Student: What surface does the binder cover on this target, an Apea-like HEPN domain-containing protein from Acinetobacter?

The target sequence: MSNFSIDESVQLIKNSYTQELFKEVHSSYVIGNYRSAVVMLWSVVVTDLLLKLKDLDSIYNDEIAKKILKKIEKQLDVNKTSSTWEYELVEDFFKEFNFFGAPELEQFRHLQKMRHVCAHPVINEENLLYKPTKAKVYSLIEISMQSVFLRDALISSKAIDHVLKELNRIRSIINGKKERQLYFKNKLLPLMSDNVLKKFIEKLWIFVFVKTDDILQLNLDINLHILSFLAAEKKSNIYRFFKK

The starting minibinder: SKEEAKEYLKAEKKILNRYLELMAKELKEVLENSKEEDIKKEIKEIAKDAKAFLEFMKLFSDYILKKIKEEQ

Modelled complex:
């Protein structure tokens, strides 16, 4: 069985806006307001995915993310109260980014349906608004936390791959240590949040020094120039990331 | 695992060796190409960067070995 702890997981949510919103879900869950918890949980999932999508577009120049954002903006320009984009966004993260698998997608479809019956009266039921069980809400929180709120790893991997690809591209164009470091500082470093930067350093270490792939060896010098830059210029971040 | 830690230590030696080669190349370029008035300043910067990199190496090595030890 899962050893999932909501309390411990809340503190691991890196996006502060998502964490703030989720605390409302958690508060409702704790006092037994399960309808409210489910309705808000759906909103937090969609909001966090939208924030991730905006990061993919603005920070990482992801072409698919840009297309999806334009689609959402167009739908909202036509009908500002439309909510069809919400589930479509969840599906796009499954289809276009493989952000989670088919079992998780089915759980989010279920969450959307649960949100609907919690918010809209059901005629001929003893309760006009469906009330989910505590166990059901706990399960939906667990899947949302593990599949979306804590899943920066999938976003980070794509962002990290973009940065590594850029370093490979400029390797033959920019030859000097200082020039490479300046390019990285101005063009690539701003694209990375602290969480992405930490994972970038870990991956860069592994790819540069553990794997002996011929393509990775071509990048050894530029990657060392970048690690050297980070060691000097991001010293406090590095201590926070790796000192325990 | 012991195998993961052994591979990591091998990588650490490789990193240090390549870094020393890059530093030697940079020092050579400073001595050959920099204006006499700039040489002392540039050598000082190389030494500062080397110190920062070695501190990073120590910190990251401790982190990775601890992380390997914590895995079952």
């Amino acid at each position: 069985m899962s050893n999932f702890s909501i309390d411990e997981s809340v503190q691991l949510i890196k996006n502060s806006y998502t964490q703030e919103l989720f605390k409302e879900v958690h508060s409702s869950y704790v006092i037994g307001n399960y309808r409210s918890a489910v309705v808000m949980l759906w909103s937090v999932v969609v909001t966090d995915l939208l924030l991730k999508l905006k990061d993919l577009d603005s920070i990482y120049n992801d072409e698919i993310a840009k297309k999806i954002l334009k689609k959402i903006e167009k739908q909202l320009d036509v009908n500002k109260t439309s909510s069809t984009w919400e589930y479509e966004l969840v599906e796009d993260f499954f289809k276009e980014f493989n952000f989670f698998g088919a079992p998780e997608l089915e759980q989010f479809r279920h969450l959307q349906k649960m949100r609907h019956v919690c918010a809209h009266p059901v005629i001929n039921e003893e309760n006009l608004l469906y009330k989910p069980t505590k166990a059901k809400v706990y399960s939906l929180i667990e899947i949302s936390m593990q599949s979306v709120f804590l899943r920066d790893a999938l976003i980070s991997s794509k962002a990290i791959d973009h940065v590594l690809k850029e370093l490979n591209r400029i390797r033959s164009i920019i030859n000097g240590k200082k020039e490479r470091q300046l390019y990285f500082k101005n063009k690539l470093l701003p694209l990375m949040s602290d969480n992405v930067l930490k994972k970038f350093i870990e991956k860069l270490w592994i790819f540069v020094f553990v794997k002996t792939d011929d393509i990775l060896q071509l990048n050894l010098d530029i990657n060392l120039h970048i690690l050297s830059f980070l060691a000097a210029e991001k010293k406090s971040n590095i201590y926070r990331f790796f000192k325990k | 695992s012991k195998e993961e830690a052994k591979e990591y230590l091998k990588a650490e030696k490789k990193i240090l060796n390549r870094y020393l080669e890059l530093m030697a190349k940079e020092l050579k370029e400073v001595l050959e190409n920099s204006k006499e008035e700039d040489i002392k300043k540039e050598i000082k910067e190389i030494a500062k960067d080397a110190k920062a990199f070695l501190e990073f190496m120590k910190l990251f090595s401790d982190y990775i070995l601890k992380k390997i030890k914590e895995e079952q």

Tutor: Two binder helices lie across a helical, largely hydrophobic patch that includes the target's W205, F209, L224 and F242, bordered by charged residues such as K177, E202 and D221. The binder has 72 residues, so any higher number belongs to the target. All structures here are computed, and every effect on binding is a prediction, not a measurement.

Student: What happens with A11K and F56L together?

Tutor: The pair is predicted to be harmless, but without a gain the starting design remains the parent, the sequence each mutant is built from. On helix 1, K11 still touches F209 and adds a hydrogen bond to the K211 backbone. On helix 2, the smaller L56 keeps A231 and I238 but loses I201, W205 and L227. The effects may cancel, or both may be small.

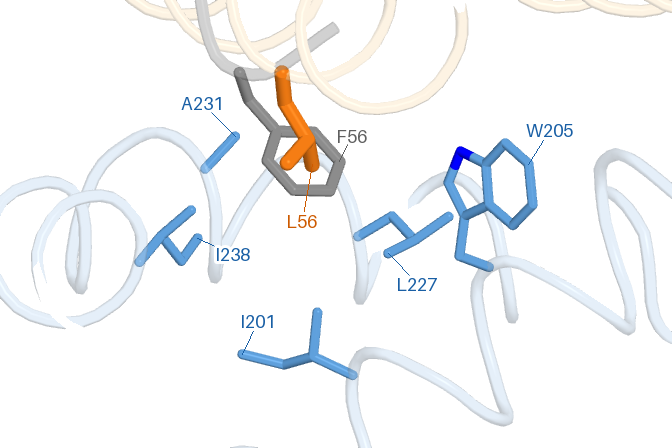
F56L beside target I201, W205, L227, A231 and I238, with the old side chain gray, the new orange and target residues blue. Here and below, any dashes link polar atoms that lie close in one sampled model; the description keeps to bonds found in a majority of the models.

Student: And E26R?

Tutor: That mutant is expected to be a much weaker binder. In the parent, E26 on helix 1 forms a salt bridge with K177. Arginine would plausibly repel that lysine, although the mutant cannot be placed reliably, so its contacts are unknown.

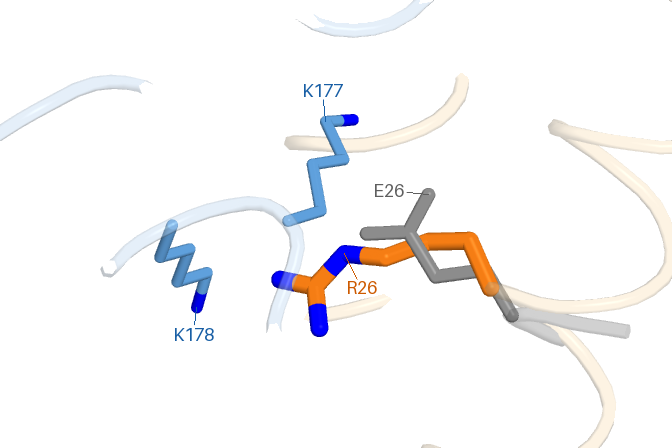
E26R near target K177 and K178, with the mutant laid onto the parent's pose.

Student: How does L22K fare?

Tutor: It is predicted to be harmful. L22 on helix 1 rests against D221 and L224. The lysine touches L224 and H225 but brings a positive charge near K177, while the binder's R18 loses its D221 salt bridge and L224 contact. Both the repulsion and the disturbed neighbor could contribute.

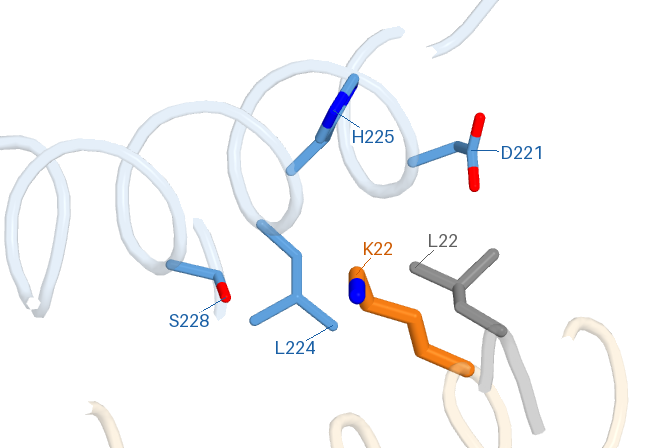
L22K among target D221, L224, H225 and S228.

Student: What about A11V with R18W?

Tutor: Together they are predicted to be very harmful. V11 touches F209, as alanine does. W18 also meets F209, but gives up arginine's salt bridge to D221 and its contacts with L220 and L224. That loss is the likelier cause, though neither edit is tested alone.

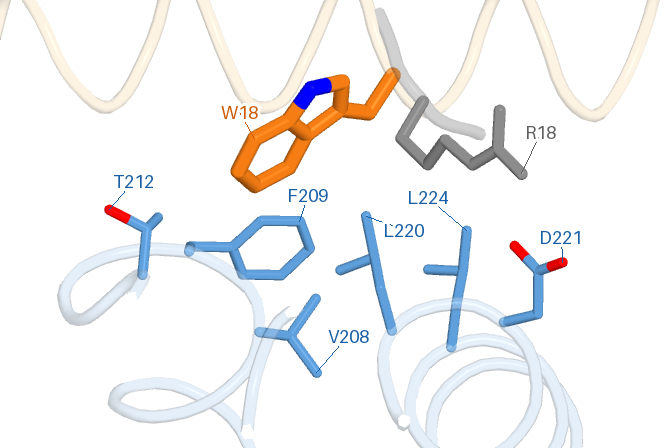
R18W with target F209, L220, D221 and L224.

Student: And A11S with I64M?

Tutor: This mutant is expected to be a stronger binder, and it becomes the parent. Where alanine simply touches F209, serine's small polar side chain hydrogen-bonds to its backbone. On helix 2, I64 has no steady partner, whereas the longer, flexible methionine reaches W205. Either edit, or both, could supply the gain.

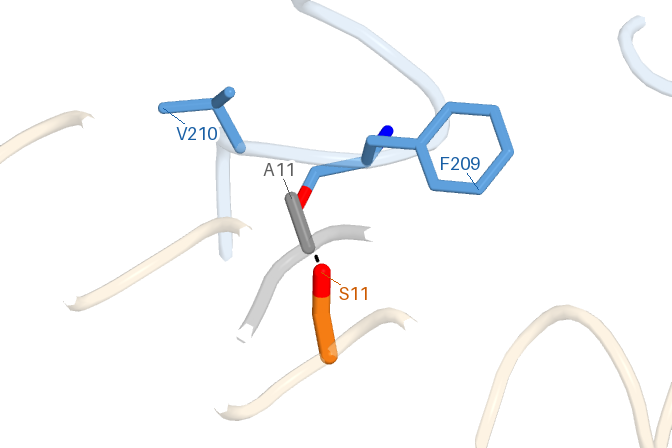
A11S beside target F209 and V210.

Student: What does F60M do?

Tutor: It is predicted to be helpful and is carried forward. F60 on helix 2 contacts I201, E202, W205 and F242, while methionine keeps just the aromatic partners. Meanwhile, the binder's Y8 trades packing against W205 for a hydrogen bond to it and reaches V210, and E12 meets F209. A flexible side chain at 60 may let helix 1 settle more favorably.

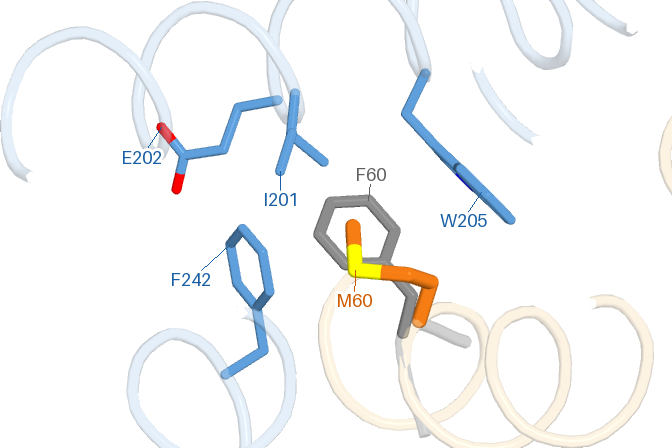
F60M among target I201, E202, W205 and F242.

Student: How about Y8L?

Tutor: It is predicted to be harmless, and the parent stays. Leucine at this helix 1 position loses the W205 hydrogen bond and the V210 contact, but lies against W205 instead. Nonpolar contact seems an adequate substitute.

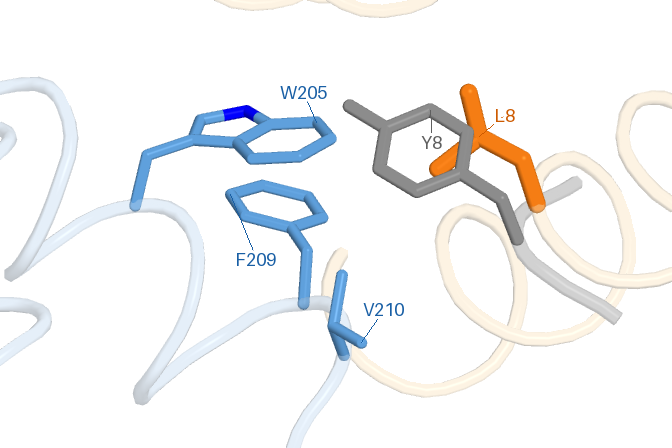
Y8L near target W205, F209 and V210.

Student: What comes of R18Q plus E55A?

Tutor: A weaker binder is expected. The shorter, neutral Q18 keeps L220 but loses L224 and the D221 salt bridge. On helix 2, A55 cannot replace glutamate's pairing with K235. The cost could come from either site.

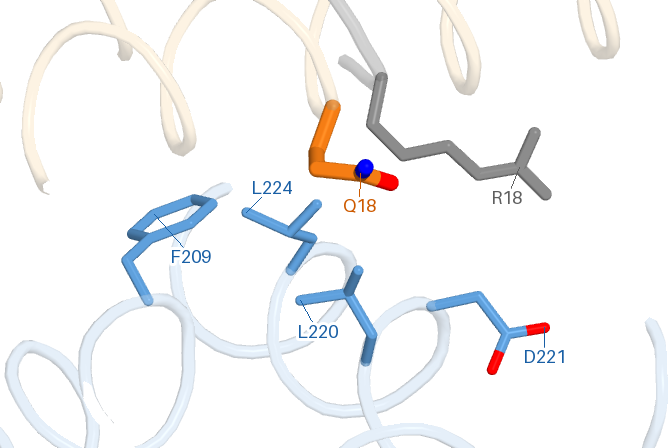
R18Q with target F209, L220, D221 and L224.

Student: And D49V?

Tutor: This edit is predicted to be harmless, but is not kept. Position 49 on helix 2 exchanges a salt bridge with K177 for contact with S228. Perhaps that compensates, or perhaps E26 is partner enough for K177.

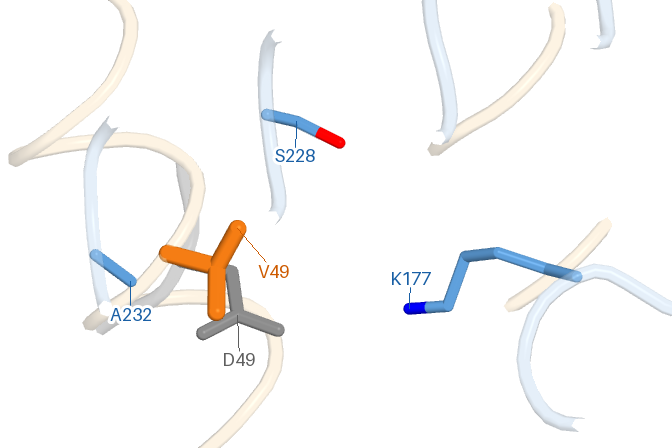
D49V near target K177, S228 and A232.

Student: What about R18Y, L59I and K69E together?

Tutor: The combination is predicted to be helpful, and all three enter the parent. Tyrosine's ring lies against L220, D221 and L224, and a hydrogen bond to D221 replaces arginine's salt bridge. On helix 2, I59 keeps leucine's partners, I238, Y239, F242 and K243, while position 69 has no steady contact before or after. Elsewhere, the binder's E45 gains a salt bridge with K178, and L22 loses D221 and L224. No single edit can take the credit.

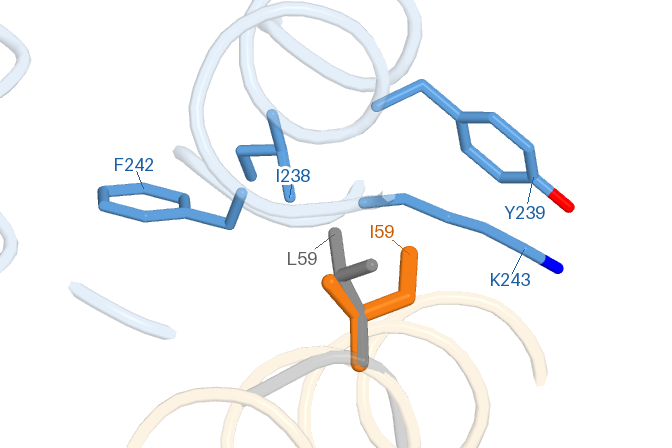
L59I beside target I238, Y239, F242 and K243, with the old binder laid onto the new pose.

Student: How do F56M and D62E fare?

Tutor: Predicted binding is about the same, so the parent stands. M56 retains W205, A231 and I238 but lacks the ring's contacts with I201 and L227. Farther along helix 2, the longer E62 forms a salt bridge with K243 that aspartate does not, with no net benefit for the pair.

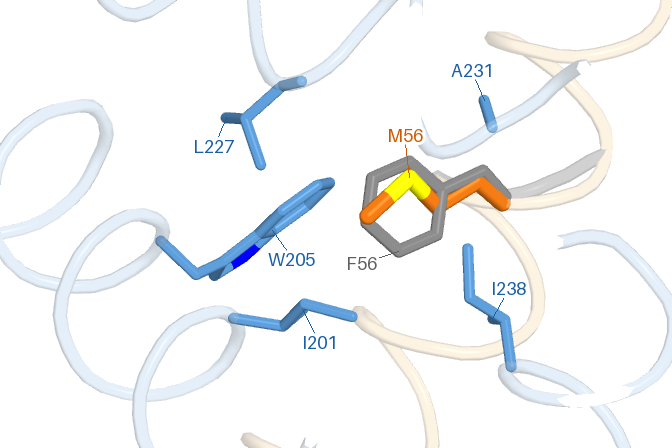
F56M among target I201, W205, L227, A231 and I238.

Student: And K10E with I15V?

Tutor: That mutant is expected to be a far weaker binder. On helix 1, the smaller V15 keeps V208, F209 and L224 but loses L220. Position 10 reverses charge, with no steady target contact in either form. These modest contact changes do not explain so large a drop.

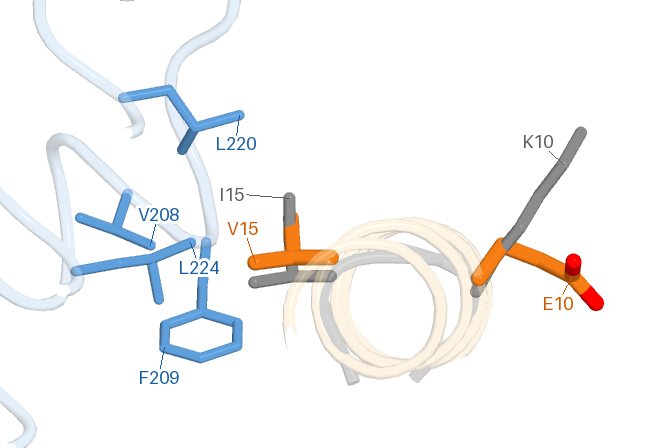
I15V and K10E with target V208, F209, L220 and L224.

Student: What if F56M is paired with I59V?

Tutor: They are predicted to be harmless, and neither is adopted. M56 again loses I201 and L227, and the shorter V59 loses I238, while the binder's K67 gains a salt bridge with E202. This stretch appears to tolerate somewhat smaller hydrophobic side chains.

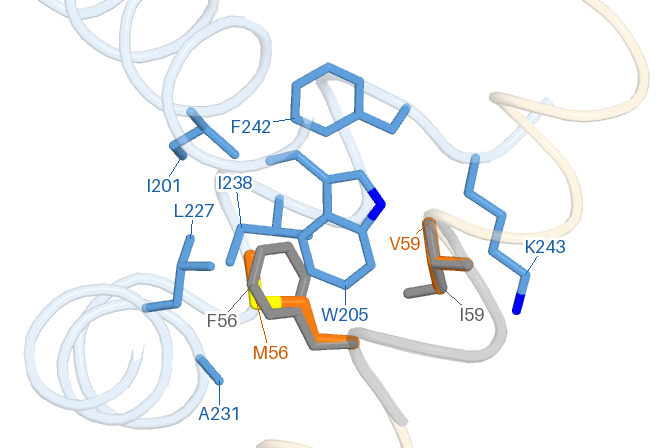
F56M and I59V with target I201, W205, L227, I238 and F242.

Student: And I15V, F56M and I59V together?

Tutor: This mutant is expected to bind about as well as the parent, which stays. V15 keeps V208 and F209 but loses L220 and L224, and positions 56 and 59 shed the same contacts as before. Valine at 15 is thus tolerated here, suggesting that the earlier drop involves K10E, alone or combined with I15V.

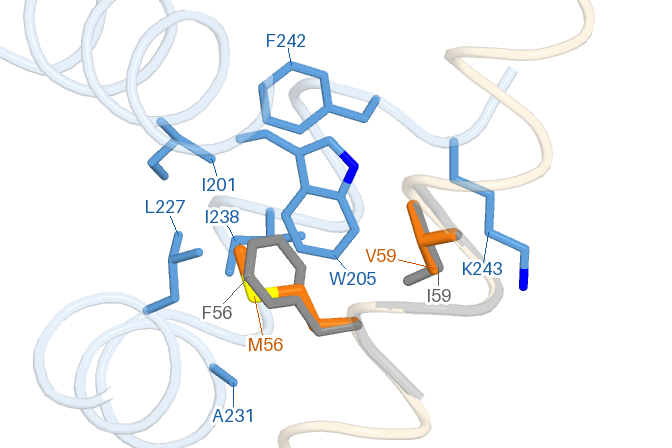
F56M and I59V in the triple mutant, with target W205, A231, I238 and F242.

Student: What do E45S, D62E and E71A do?

Tutor: These helix 2 edits are predicted to be harmless, leaving the parent unchanged. S45 loses the salt bridge to K178, E62 gains one to K243, and position 71 has no steady contact either way. One charge pair may offset the other.

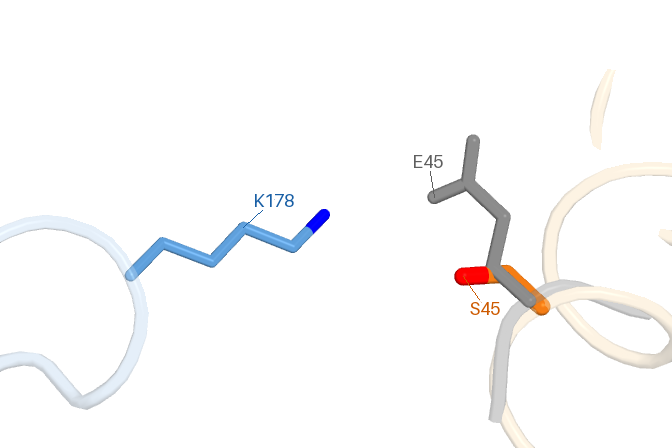
E45S beside target K178.

Student: Which design comes out best overall?

Tutor: The one carrying A11S, R18Y, L59I, F60M, I64M and K69E. It is expected to be a much stronger binder than the start, and its interface is modeled with confidence.

Its sequence: SKEEAKEYLKSEKKILNYYLELMAKELKEVLENSKEEDIKKEIKEIAKDAKAFLEFMKIMSDYMLKKIEEEQ

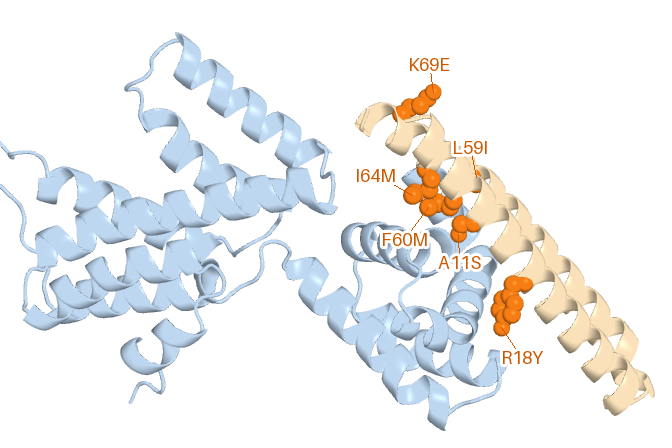
The final complex, with the target pale blue, the binder pale orange and side chains that differ from the start as orange spheres.

Student: So what does this target want from a binder?

Tutor: The predictions favor a hydrophobic center with polar partners around it. On helix 2, F56, M57, M60 and M64 gather around the target's W205, while I59 and Y63 cover F242. Bulk is not always useful: methionine is preferred to phenylalanine at 60, and smaller nonpolar residues are tolerated at 56 and 59.

On helix 1, I15 covers V208 and F209. The favored combinations have a small hydrogen-bonding residue at 11 for the F209 backbone, and a residue at 18 that both bonds to D221 and reaches L224, as tyrosine and arginine do. Mutants with tryptophan or glutamine there are predicted to be weaker binders.

At the rim, the predictions favor keeping the acidic E26 opposite K177, whereas the salt bridges from 45 and 49 look replaceable. They argue against positive charge at 22 or 26, and for caution with K10E and E55A, each seen only in a pair predicted to be harmful.